Scientist: The target is a DUF1934 domain-containing protein from Bacillus: MPPRQTEQIPVTIQIKTVIQQGDDTETYRLTAFGQYQQTATAAYLRYEEVMDGDVGNVKTTIKVSETETLILRNGAVKMRMVLRPGIEVSGTYHSPHGIMETVITAQEIDHSFNGQTNEGIINLTYDLNVQGTLAGTYHLEIKFKEEQI

The starting minibinder is: SEDERLLEEFVEYAERLKVADYEEAGELLDRMEEVADRISNEKLRRRLKRRVRFLRAFHEKGYSLGAAVYFLMYEPRMGALQ

Backbone model:
Amino acid sequence: MPPRQTEQIPVTIQIKTVIQQGDDTETYRLTAFGQYQQTATAAYLRYEEVMDGDVGNVKTTIKVSETETLILRNGAVKMRMVLRPGIEVSGTYHSPHGIMETVITAQEIDHSFNGQTNEGIINLTYDLNVQGTLAGTYHLEIKFKEEQI
Amino acid sequence: SEDERLLEEFVEYAERLKVADYEEAGELLDRMEEVADRISNEKLRRRLKRRVRFLRAFHEKGYSLGAAVYFLMYEPRMGALQ
Repeated sequence: MPPRQTEQIPVTIQIKTVIQQGDDTETYRLTAFGQYQQTATAAYLRYEEVMDGDVGNVKTTIKVSETETLILRNGAVKMRMVLRPGIEVSGTYHSPHGIMETVITAQEIDHSFNGQTNEGIINLTYDLNVQGTLAGTYHLEIKFKEEQI
Repeated sequence: SEDERLLEEFVEYAERLKVADYEEAGELLDRMEEVADRISNEKLRRRLKRRVRFLRAFHEKGYSLGAAVYFLMYEPRMGALQ
């Protein structure tokens, strides 16, 4: 029986973001609910988050493939991030107040999924440059597991 | 608390930055730095001072600061809105 597109699994998602800026760090945590899907060529994690200050919602898709990771953010902001280890990739950040150029240099991308427990992890490490100024080094640990009803 | 009052003042200056011209932006950044210096909580003080430094780098390049303020203060990726 040939493989078919796997169905989306409802997941709870815990995201830890550590932003390193010189000797300083900031740590942020987010709990979200979304969907996980694995295809023959990529893994997808989709969720929605509420922006601070009542500015609206953003839908995020993270696509992990063999050669790159794509992060698409759409809603109150629009952003396309392409992560290729060791490679500088240009992008844009669209806000209600204008567009800024981004340059992202990925250091590490890891993904694992346990099909027995329907639990997984995505780890991303990248430098973010915005309009020629370094915003920081971002470490994202994204843990997800099948939602319990 | 005094830090809460100072943070509210800082945010108010940041909101004005979104539409400030070059000269006004320089003045607002100076006031934001002064407010940040008065914050007693070390972690918060360092965070606000870093944000001022980032915004000054944009200002020195002649960029409008609206998108940069939005990115630093309200951006969901940064804003593990904790």

Colleague: All structures and effects here come from computed predictions, not measurements.

Scientist: Does the variant with R46→K and A67→H enhance binding to the target?

Colleague: No, it greatly reduces predicted binding. K46 loses arginine's salt bridge to target D24. On helix 4, A67 rests against target G98 and M100; histidine keeps those contacts and hydrogen-bonds to the target backbone at H97 and G98. The ring may be too bulky so near that backbone, but this pair alone cannot assign the loss.

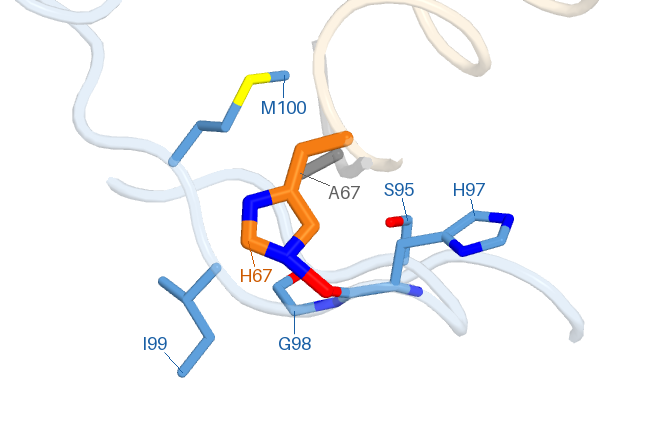
Binder A67→H beside target H97, G98 and M100, with the old side chain gray, the new one orange and target residues blue. Here and below, any dashes link polar atoms that lie close in one sampled model; the text counts only contacts that most of the models share.

Scientist: Do R50→M and A67→D strengthen binding?

Colleague: No, predicted binding gets much weaker. R50 forms salt bridges with target D24 and E26 and a hydrogen bond with Q21, whereas methionine only lies against Q21. D67 gains hydrogen bonds to target S95 and G98 but puts a charge beside nonpolar M100. Either the lost pairing or a partly buried carboxylate could be costly.

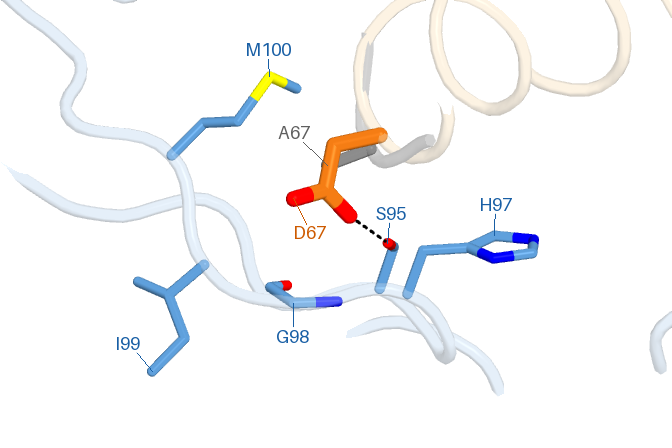
Binder A67→D with target S95, G98 and M100.

Scientist: Does the binder bind better with L81→T?

Colleague: No, about the same in the prediction. Neither side chain makes a lasting target contact from this loop near the binder's end. The starting design remains the baseline.

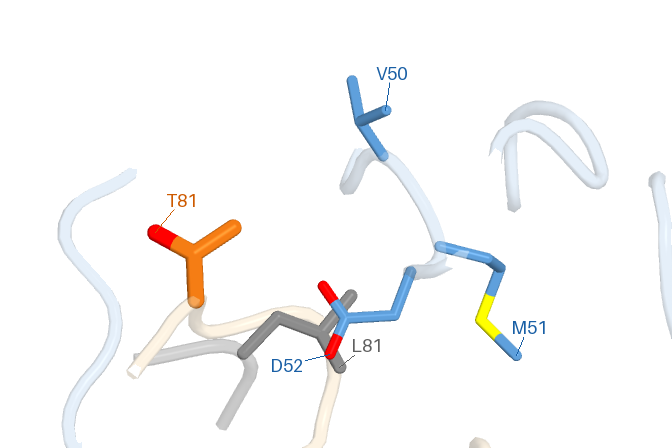
Binder L81→T with target V50, M51 and D52.

Scientist: What is the expected outcome of Y70→L?

Colleague: Probably unchanged binding. Y70 spreads across target M51, V55, V77, S95, P96 and H97, while leucine touches V55 and Y93. A smaller hydrophobic side chain apparently suffices, though it offers no gain to keep.

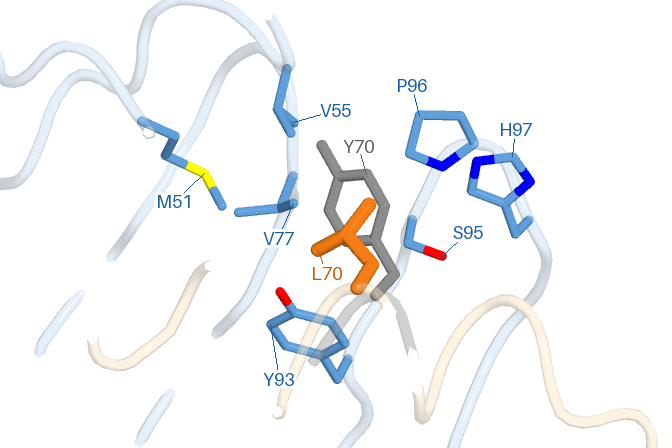
Binder Y70→L with target M51, V55, Y93 and P96.

Scientist: Does the F54→R and Y70→K variant enhance binding?

Colleague: No, it sharply reduces predicted binding. F54 normally sits against target T133 and A135, and Y70 covers a largely nonpolar patch. The variant cannot be placed reliably on the target, so its contacts are unknown. Replacing both rings with charges plausibly removes needed hydrophobic packing.

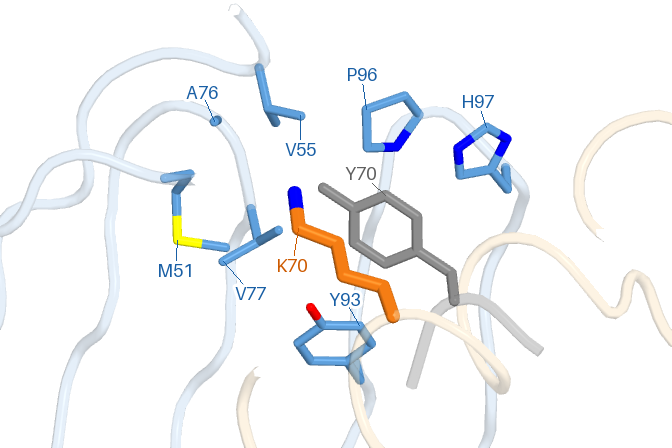
Binder Y70→K with target M51, V55, V77 and P96.

Scientist: Does R47→K strengthen binding?

Colleague: Yes, it strengthens predicted binding and becomes the baseline. R47 has a salt bridge with target E26, yet lysine only grazes E26 and Y28, so the local contacts do not explain the gain. Elsewhere, binder Y74 gains a backbone hydrogen bond with target D52 and binder R77 reaches target T17, while binder R51 loses its hydrogen bond to target Y28.

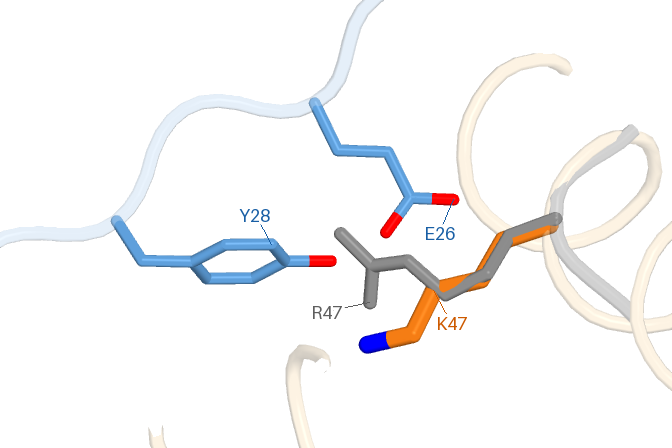
Binder R47→K with target E26 and Y28.

Scientist: Does this baseline bind better with K18→W and R46→Y?

Colleague: No, it is predicted to bind far worse. Tryptophan leans on target H97 as lysine does, but Y46 gives up the salt bridge to target D24 and finds no stable partner. Binder Y74 also loses target D52. Removing positive charge near an acidic patch may hurt, although the bulky tryptophan could contribute too.

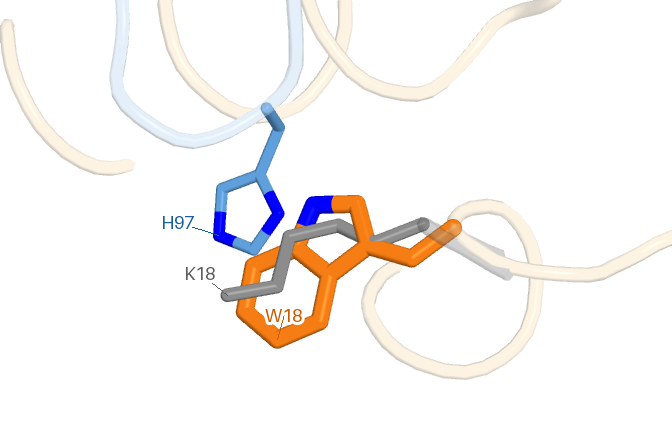
Binder K18→W with target H97.

Scientist: What is the expected outcome of R46→K alone?

Colleague: Probably unchanged binding, so R46 stays. Lysine hardly reaches target D24, suggesting that this salt bridge is dispensable, at least with the positive charge retained. That points to A67→H as the likelier problem in the first variant, though the baseline now differs.

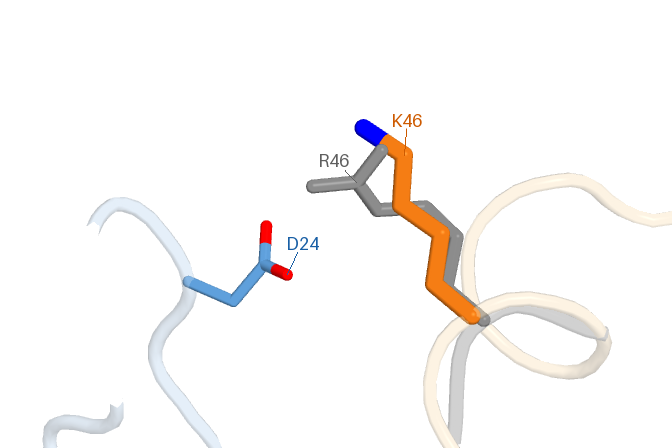
Binder R46→K with target D24.

Scientist: Does the E75→F variant enhance binding?

Colleague: No, predicted binding is essentially unaltered. E75 forms a salt bridge with target R73 and a hydrogen bond with Y93, but sits near the target's negative E49. Phenylalanine simply rests against R73. Relief from repulsion may offset the lost polar bonds.

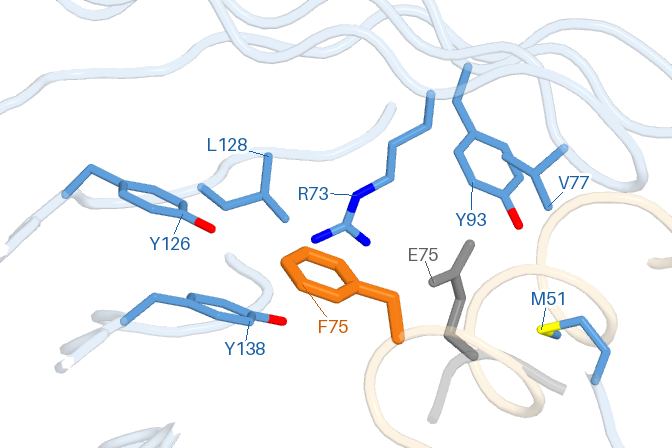
Binder E75→F with target M51, R73 and Y93.

Scientist: Do E75→A and A80→G strengthen binding?

Colleague: No, modelled binding stays about the same. A75 only brushes target M51 and Y93, and G80 loses alanine's contact with target D52. Again, the glutamate seems to bring little net benefit.

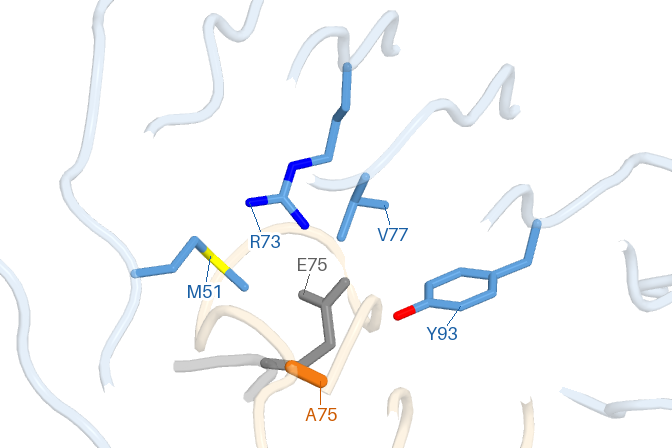
Binder E75→A with target M51, R73 and Y93.

Scientist: Is binding better with F54→M and E75→R?

Colleague: No, worse in the prediction. M54 keeps phenylalanine's contacts with target T133 and A135, while R75 trades glutamate's partners for a hydrogen bond to target Y138. Methionine may pack less firmly than a ring, or a positive charge may be unwelcome near target R73. The two effects are not separated.

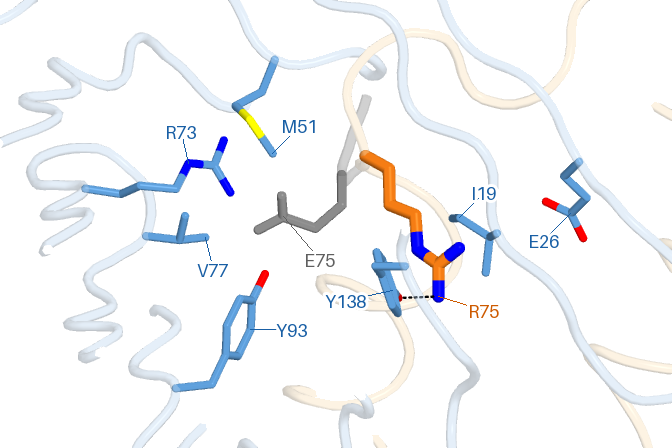
Binder E75→R with target R73, Y93 and Y138.

Scientist: What should we expect from A57→R and P76→K?

Colleague: Probably unchanged binding, though the predicted pose shifts. R57 touches target T133 as alanine does. P76 lies against target M51, whereas K76 hydrogen-bonds to target Q21, Y28 and A135. Those bonds may only repay the cost of taking polar groups out of water. The baseline still carries just R47→K.

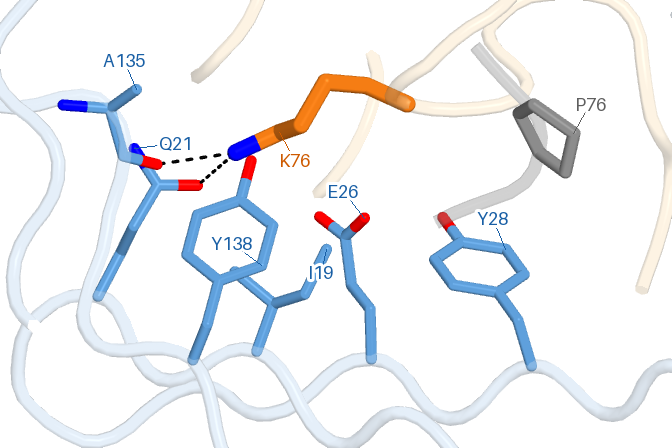
Binder P76→K with target Q21, Y28 and A135, the old binder laid onto the new pose.

Scientist: Does the K61→F and A67→G variant enhance binding?

Colleague: No, it reduces predicted binding. K61 hydrogen-bonds to target T133 and the backbone of Q131 and G132. Phenylalanine's side chain cannot donate those bonds and makes no consistent contact. G67 also loses the methyl group that nestles against target G98 and M100, and may loosen its helix. Either substitution could account for the drop.

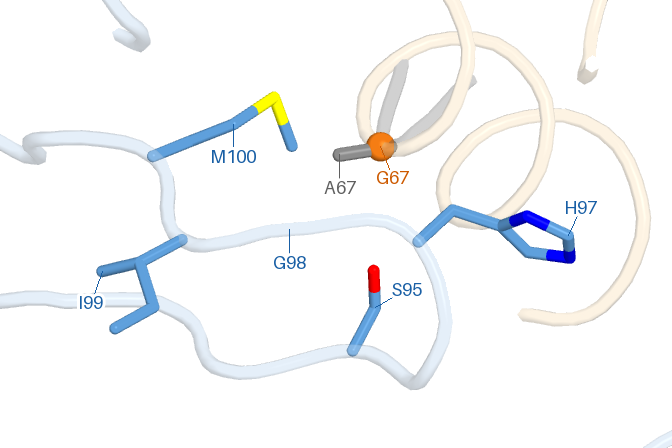
Binder A67→G with target H97, G98 and M100.

Scientist: Do R51→Y and F54→M strengthen binding?

Colleague: No, computed binding gets weaker. R51's salt bridge to target E26 gives way to a glancing tyrosine contact with target Y28. M54 again keeps target T133 and A135, while binder F58 again loses target M100. Both variants containing M54 fare worse, which casts suspicion on it, but the lost salt bridge could also matter here.

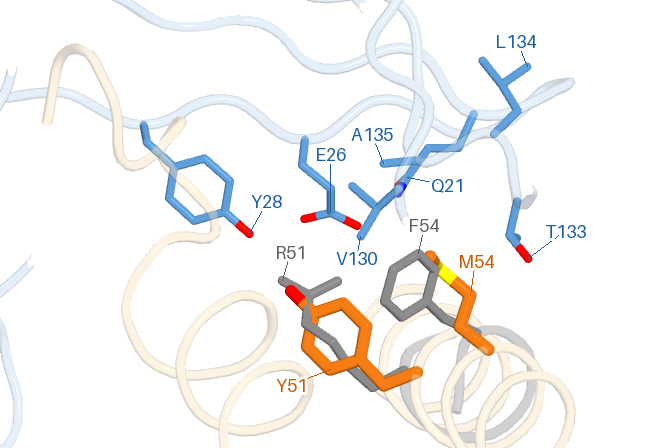
Binder F54→M and R51→Y with target E26, Y28, T133 and A135.

Scientist: Does the binder bind better with Y70→H and P76→H?

Colleague: Yes, better in the prediction, and both join the baseline. H70 keeps target S95, P96 and H97 but releases M51, V55 and V77. Position 76 also leaves target M51, which binder Y74 now touches. H76 fits against target I19 and Y138, with a hydrogen bond to Y138 and a backbone hydrogen bond to Y28. A ring that both packs and hydrogen-bonds may suit these strands, though neither substitution is tested alone.

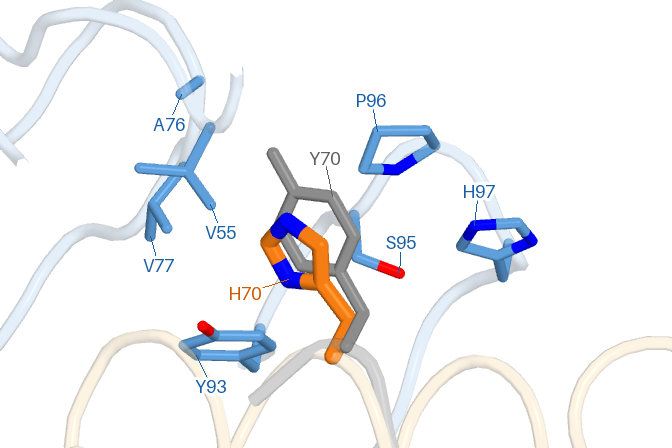
Binder Y70→H with target S95, P96 and H97.

Scientist: What is the expected outcome of F58→I and E75→M?

Colleague: Probably improved binding, so both are kept. I58 retains target Q131 but gives up M100 and V130, and binder F54 now reaches V130. M75 exchanges the salt bridge with target R73 for nonpolar contact with target Y138, while binder Y74 settles against target E49. The gain may come from this joint repacking, and neither substitution can claim it alone.

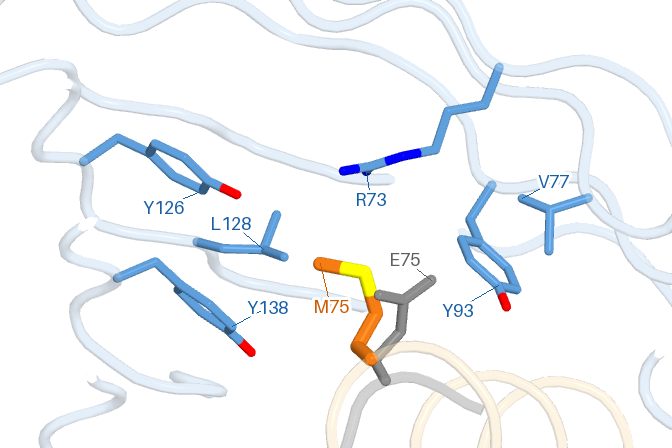
Binder E75→M with target R73, Y93 and Y138.

Scientist: Which design is best overall?

Colleague: The one carrying R47→K, F58→I, Y70→H, E75→M and P76→H. It is predicted to bind far better than the start, with a confidently modelled interface.

Its sequence is: SEDERLLEEFVEYAERLKVADYEEAGELLDRMEEVADRISNEKLRRKLKRRVRFLRAIHEKGYSLGAAVHFLMYMHRMGALQ

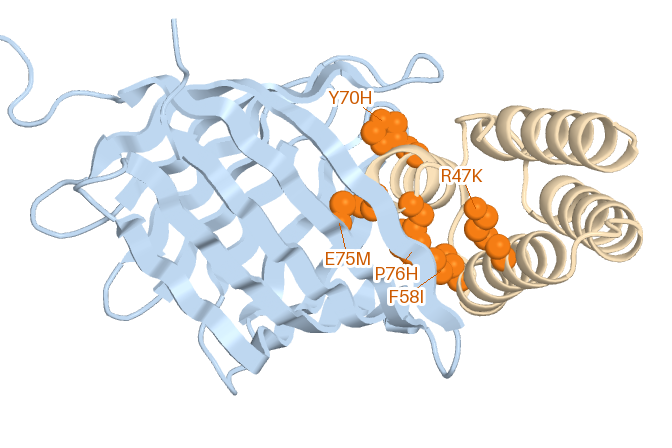
The final complex, with the target pale blue, the binder pale orange and side chains that differ from the start as orange spheres.

Scientist: What does this target want from a binder?

Colleague: The predictions favor an aromatic core with polar edges. Binder F54 covers target V130, T133 and A135, and binder F71 covers Y93, M100 and L128. Binder Y74 lies on target M51, V55 and V77 while hydrogen-bonding to E49 and R73. F71 and Y74 are never varied, so their importance is inferred from contacts.

On helix 3, they favor arginines at 50 and 51 facing the target's acidic D24 and E26, lysine at 47, and a donor such as K61 for the target backbone at Q131 and G132. On helix 4, they favor small alanine at 67, histidines together at 70 and 76, and methionine at 75 paired with isoleucine at 58. Leucine also serves at 70, and 75 tolerates several nonpolar side chains.

They disfavor replacing A67 or F54, putting charges at both 54 and 70, and removing positive charge at 46, 50, 51 or 61. All those warnings come from paired substitutions, so each position's share remains uncertain.